The target is a Streptomyces deaminase: MALIDLAVRQALRSRCRYQVGAVLVAGNRVLAWSPNLRRNNPMIDFRHATFHAEEAVLRRANNPSGAVIYVARVNRAGVPLMARPCPRCQEALTAAGVVRAHYTTGPTTTDSMAMRTAAVGVAAA

The starting binder is a nanobody, numbered sequentially: EVQLVESGGGLVKPGGSLRLSCAASGFIASDSPRAWFRQAPGKEREFVSAINYDGNTEYARSVKGRFTISRDNAKNSLYLQMNSLRAEDTAVYYCAALRYSYYSPSGYIYWYWGQGTLVTVSS

Co-folded model of the target and the binder:
């Protein structure tokens, strides 16, 4: 099972103008996978017509704390492009307890980043 | 094992045309993108064109409108029709297919690569 390759395959399935795919993994177990998705409600602001792939996998996962996410973007011909999670997705990943993201940066390259530690009160036990 | 073999390169005058071919042998996943890259002397390898399993194509801006990518799945072949060639198109052209691998990234996305075919555009 190819984790970044699985994210690429999810991106290939996207029907969005910007094709993105994501895979969420805990240890050696895949928790969820998804392309970015078009919104189906035409009454919603059309400028926000997509669910980011990162958001889609978080919605499908039950317990993402400690997980790692793999994110890929492709052009329409399927060639990998820069897919670093946007600031909104970084905040969502951090809040969900995701600890690291791996992402495509070009046709032959990837990179990774650690998620910021969310501020958590000690008394919250 | 996968092998990609390019052919059709050569010397051509500016404004001329060439058609490159790439024969593939071995197993390549059916949803693997197929692409042409090129490398001019002293430069990094750069994207030229790609075609996806569903027929969608992309072109580098410098070649859009002049080059046409196509594939023949029955012959497991990839083609690049190059028209209106210019001196700056001179390069070694590489056929490539995305190679799916099993394990976590090490900073690299794997492709199968051909050996390349030289295209020279000169008066």
């Amino acid at each position: 099972m190819a984790l970044i390759d699985l994210a690429v395959r999810q991106a290939l399935r996207s029907r969005c103008r910007y094709q993105v795919g994501a895979v969420l993994v805990a240890g050696n177990r895949v928790l969820a996978w998804s392309p970015n998705l078009r919104r189906n409600n035409p009454m919603i602001d059309f400028r926000h017509a997509t669910f980011h792939a990162e958001e889609a996998v978080l919605r499908r996962a039950n317990n993402p704390s400690g997980a790692v996410i793999y994110v890929a973007r492709v052009n329409r011909a399927g060639v990998p492009l820069m897919a670093r999670p946007c600031p909104r997705c970084q905040e969502a990943l951090t809040a969900a307890g995701v600890v690291r993201a791996h992402y495509t940066t070009g046709p032959t390259t990837t990179d990774s980043m650690a998620m910021r530690t969310a501020a958590v009160g000690v008394a919250a036990a | 094992e996968v092998q990609l073999v390019e052919s059709g390169g050569g010397l051509v005058k500016p404004g001329g045309s060439l058609r490159l071919s790439c024969a593939a042998s071995g197993f390549i996943a059916s949803d693997s993108p197929r692409a042409w890259f090129r490398q001019a002397p002293g430069k990094e390898r750069e994207f030229v064109s790609a075609i996806n399993y569903d027929g969608n194509t992309e072109y580098a801006r410098s070649v859009k409108g002049r080059f046409t990518i196509s594939r023949d799945n029955a012959k497991n072949s990839l083609y690049l029709q190059m028209n209106s060639l210019r001196a700056e198109d001179t390069a070694v052209y590489y056929c490539a297919a995305l190679r799916y691998s099993y394990y976590s990234p090490s900073g690299y996305i794997y492709w199968y690569w051909g050996q390349g075919t030289l295209v020279t555009v000169s008066s």

All structures and binding effects described here, however plausible, are computed rather than measured.

## Mutant 1

Binder T57 grazes target A77, and binder Y103 grazes target A2. With T57->R and Y103->N, does the nanobody bind less or more avidly than the starting design, our first reference?

Prediction: About equally avidly. Both new residues stay at the fringe of the interface, which probably explains the tolerance. Neither is kept.

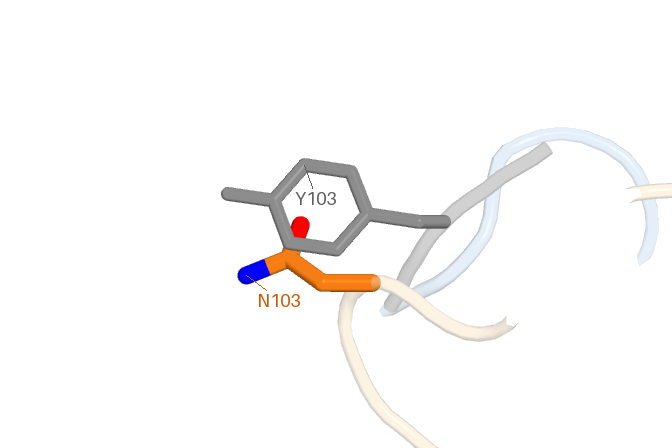
Y103->N, old side chain gray and new orange; target residues, blue in other close-ups, are too distant to appear. Here and below, any dashes link polar atoms that lie close in one sampled model; the text goes by what most predictions agree on, which may be fewer bonds.

## Mutant 2

Binder E58 lies against target N75, R76 and A77, while binder P105 has no steady partner. Do E58->D and P105->S leave binding unchanged?

Prediction: No, binding falls sharply. No reliable bound arrangement emerges. The shorter aspartate may not reach the target loop, or losing proline may loosen CDR3.

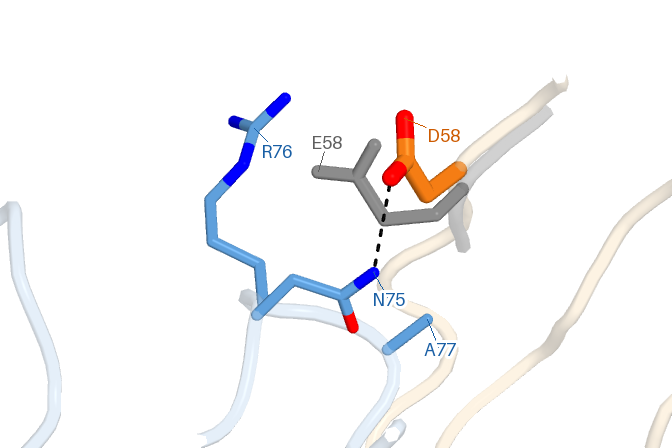
E58->D beside target N75, R76 and A77.

## Mutant 3

Binder Y108 skims target T108 to T110. Binder W111 rests on target V79 and hydrogen-bonds to the P107 backbone. Is it true that Y108->Q and W111->V would leave binding unaffected?

Prediction: No, binding would drop steeply. The nanobody cannot be placed with confidence. Valine lacks tryptophan's broad ring and side-chain hydrogen-bond donor, a plausible cause, though Y108->Q may contribute.

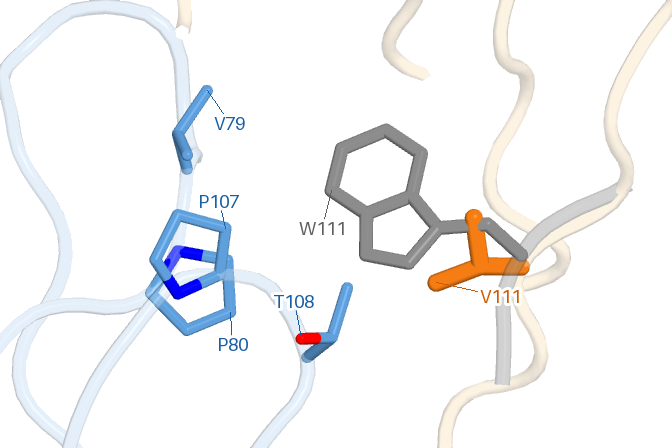
W111->V overlaid on the reference pose, near target V79 and P107.

## Mutant 4

Binder A50 lightly touches target A77 and V79, and binder W111 meets target V79 and P107. How would A50->V and W111->I change engagement with the target?

Prediction: They weaken it greatly. No convincing complex forms. Hydrophobicity alone may not replace the tryptophan, and extra bulk at binder position 50 could also interfere.

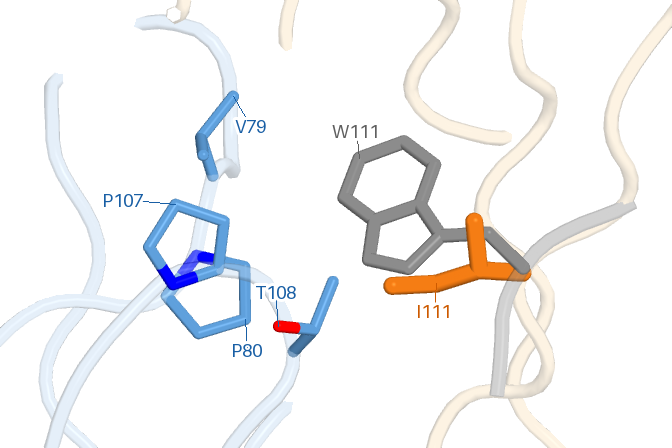
W111->I overlaid on the reference pose, near target V79 and P107.

## Mutant 5

In CDR3, L98 just brushes target V8, and S106 makes no lasting contact. Does the mutant with L98->Y and S106->R bind less or more avidly than the reference?

Prediction: Far more avidly. Binder Y98 hydrogen-bonds to target D5 and packs against D5, V8 and P80, although binder Y102 loses its packing on target M1. Since R106 finds no steady partner, the likelier cause is tyrosine, whose ring fills space and carries a polar hydroxyl. This mutant becomes the reference.

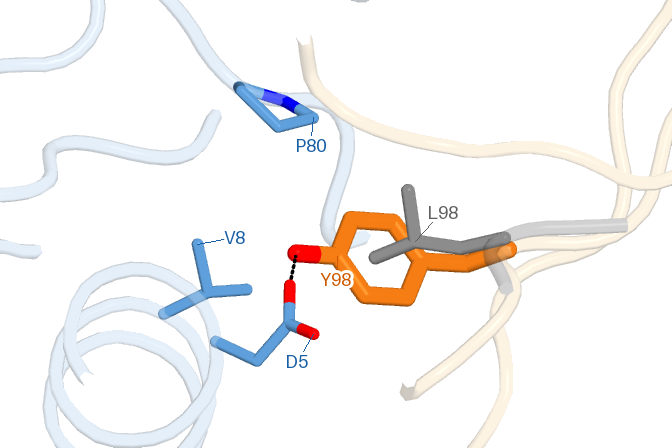
L98->Y with target D5, V8 and P80.

## Mutant 6

Binder Y53 grazes target L12. Binder I109 sits among target P80, T104 and T108 to T110, pairing backbones with T108. Do Y53->K and I109->L leave binding unchanged?

Prediction: No, binding goes up. L109 keeps those contacts and also reaches target I4, perhaps because leucine branches farther from the backbone. K53 has no steady contact, but its share cannot be separated out.

Elsewhere, binder D31 gains packing on target L12, and binder N52 and G107 gain hydrogen bonds to the backbones of target R76 and T110, respectively. Binder N56 loses its packing on R76. Both substitutions join the reference.

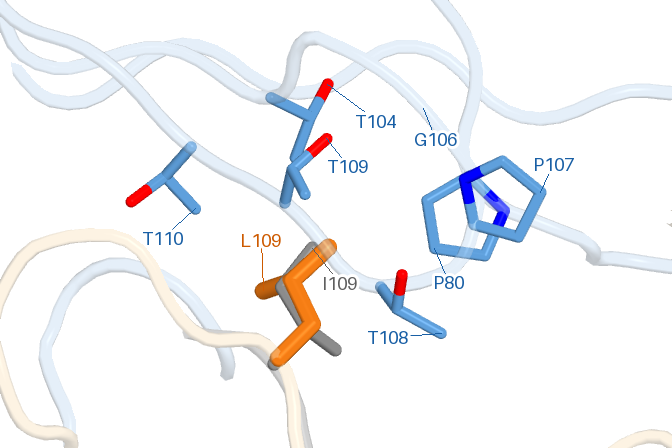
I109->L among target P80, T104 and T108 to T110.

## Mutant 7

Binder Y98 contacts target D5 and P80, while the binder's G107 backbone hydrogen-bonds to target T110. Is it true that Y98->H and G107->S would leave binding unaffected?

Prediction: No, binding would fall heavily. The bound position becomes uncertain. Histidine may be too short to reach D5, and serine may disturb a backbone shape that suits glycine.

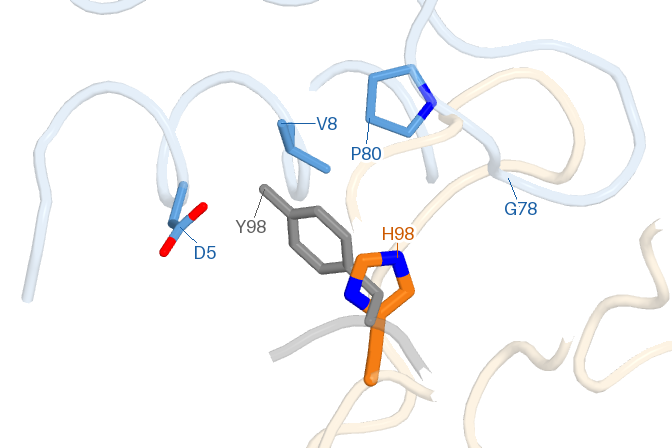
Y98->H overlaid on the reference pose, near target D5, V8 and P80.

## Mutant 8

Binder D31, in CDR1, forms a salt bridge with target R9 and touches L12. Binder L109 nestles against target I4, P80 and several threonines. How would D31->W and L109->K change engagement?

Prediction: They weaken it severely. No dependable pose results. Likely costs are the lost charge pair and a lysine charge pushed against nonpolar groups.

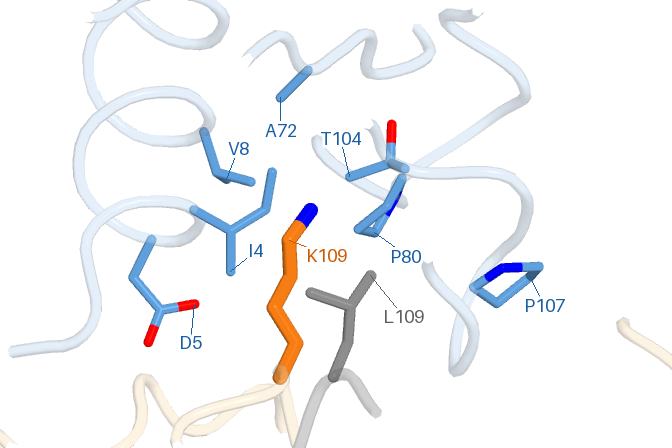
L109->K with target I4, D5, P80 and T104.

## Mutant 9

Binder G107 hydrogen-bonds to target T110, and binder W111 holds target V79 and P107. With G107->L and W111->I, is binding less or more avid than in the reference?

Prediction: Much less avid. The model settles on no clear complex. Leucine may crowd the glycine site, while isoleucine cannot supply tryptophan's hydrogen bond.

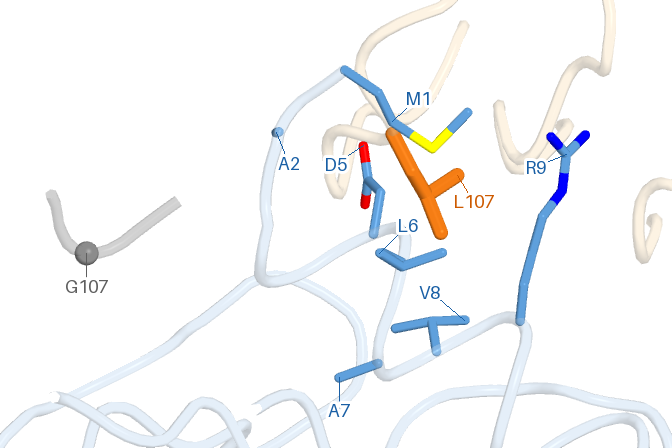
G107->L overlaid on the reference pose, with target M1, A2, D5 and R9.

## Mutant 10

Binder Y98 hydrogen-bonds to target D5, and both it and binder L109 lean on target P80. Do Y98->P and L109->I leave binding unchanged?

Prediction: No, binding goes far down. No trustworthy placement is found. Isoleucine is tolerated in the earlier references, so suspicion falls on proline, which removes the phenol ring and constrains the backbone.

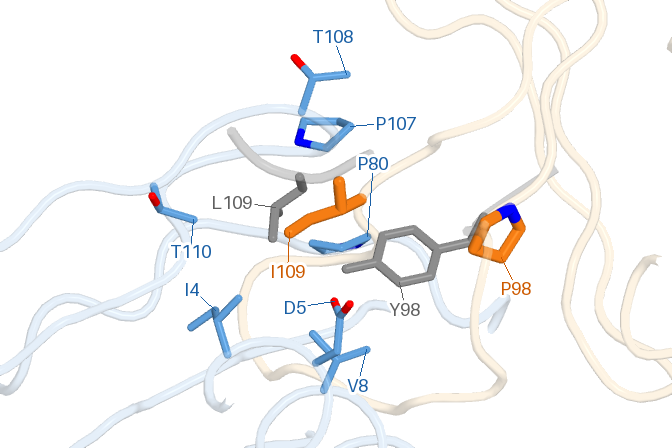
Y98->P and L109->I overlaid on the reference pose, near target I4, D5 and P80.

## Mutant 11

Binder Y100 lies on the target's helical D5 and R9, and binder L109 spans target I4, P80 and nearby threonines. Is it true that Y100->A and L109->G would leave binding unaffected?

Prediction: No, binding would drop sharply. The complex is poorly defined, probably because two substantial packing side chains vanish together.

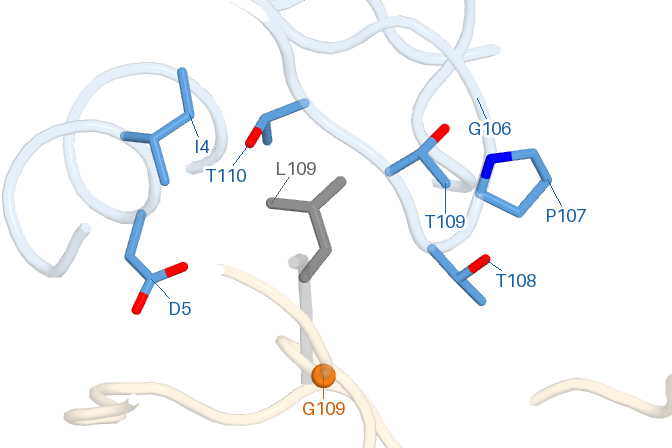
L109->G with target I4, D5 and G106 to T110.

## Mutant 12

Binder L109 reaches target I4 and pairs backbones with target T108, while binder W111 covers target V79 and P107. How would L109->I and W111->V change engagement?

Prediction: They weaken it greatly. I109 packs only against target P80, T108 and T110, without the backbone bond, and V111 merely grazes T108. Binder Y98 leaves target D5 for V79 and P107, tryptophan's former partners. This suggests that W111 helps hold CDR3 in place.

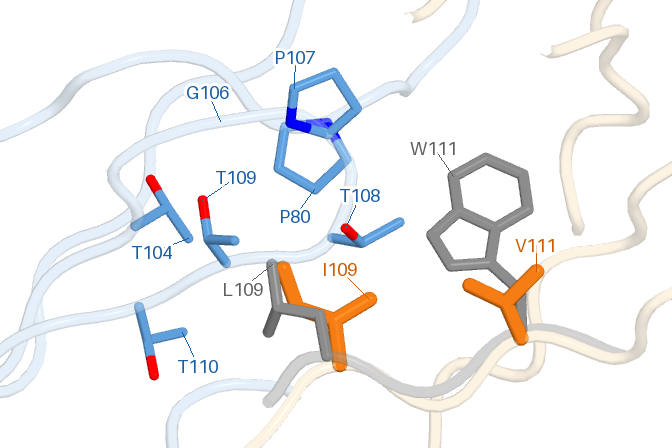
L109->I and W111->V with target P80, P107, T108 and T110.

## Mutant 13

Binder Y100 rests on target D5 and R9, and binder L109 occupies the patch around target I4 and P80. Does the mutant with Y100->E and L109->Q bind less or more avidly?

Prediction: Far less avidly. No credible pose emerges. Glutamate may be repelled by D5, and glutamine's amide probably suits the leucine site poorly.

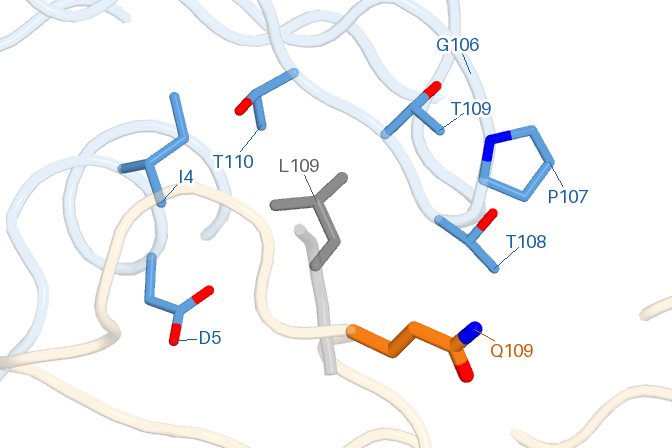
L109->Q overlaid on the reference pose, near target I4, D5 and G106 to T110.

## Mutant 14

Binder E58, in CDR2, runs along target N75, R76 and A77, while binder Y102 skims target M1 and A2. Do E58->L and Y102->I leave binding unchanged?

Prediction: No, binding goes down steeply. L58 retains only N75, whereas I102 keeps the same faint contacts. Binder L109 gains target P107, and binder D31 loses target L12. As with E58->D, a shorter reach along the loop may be responsible.

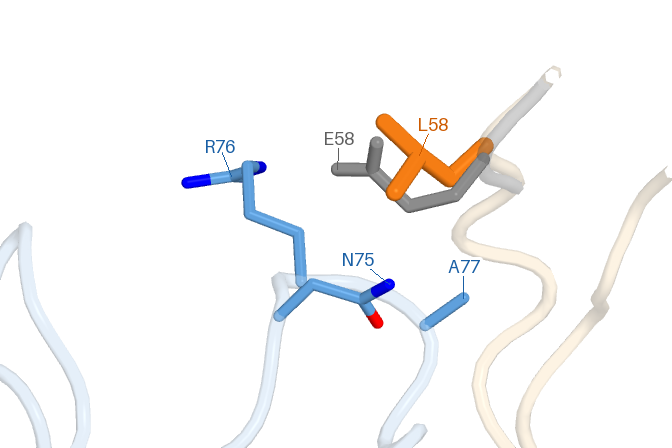
E58->L beside target N75, R76 and A77.

## Mutant 15

Binder S104 brushes target A2 and I4, and binder L109 packs against target I4, P80 and the threonines. Is it true that S104->M and L109->V would leave binding unaffected?

Prediction: No, binding would drop greatly. M104 packs against I4, but V109 keeps only its packing and backbone bond with target T108. Binder D31 and W111 also lose packing on target L12 and P107, respectively. Valine seems too short for this site.

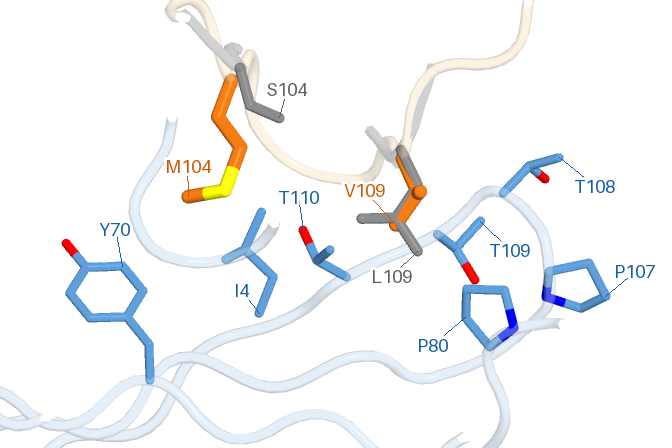
S104->M and L109->V with target I4, P80 and T108.

## What the predictions favor

The best predicted binder is mutant 6, far ahead of the start and carrying Y53->K, L98->Y, S106->R and I109->L: EVQLVESGGGLVKPGGSLRLSCAASGFIASDSPRAWFRQAPGKEREFVSAINKDGNTEYARSVKGRFTISRDNAKNSLYLQMNSLRAEDTAVYYCAAYRYSYYSPRGYLYWYWGQGTLVTVSS

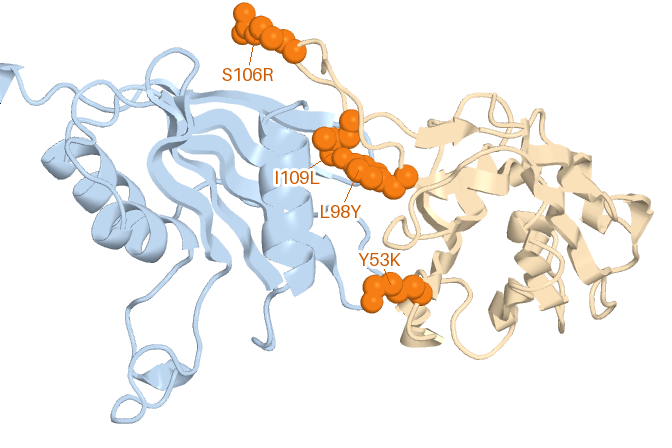
The final complex, target pale blue and binder pale orange, with substituted side chains as orange spheres.

The predictions favor an interface carried largely by CDR3. Tyrosine at 98 bonds to target D5, leucine at 109 reaches target I4 and P80, and tryptophan at 111 covers target V79 and P107. Supporting them are an aromatic Y100 on the target helix and a small G107 pairing with target T110. Outside CDR3, they favor an acidic D31 opposite target R9 and a long E58 along target N75 to A77.

They disfavor short or polar side chains at binder position 109, valine or isoleucine at 111, histidine or proline at 98, alanine or glutamate at 100, added bulk at 107, and shorter residues at 58. Because every mutant pairs two substitutions, these individual preferences remain inferences.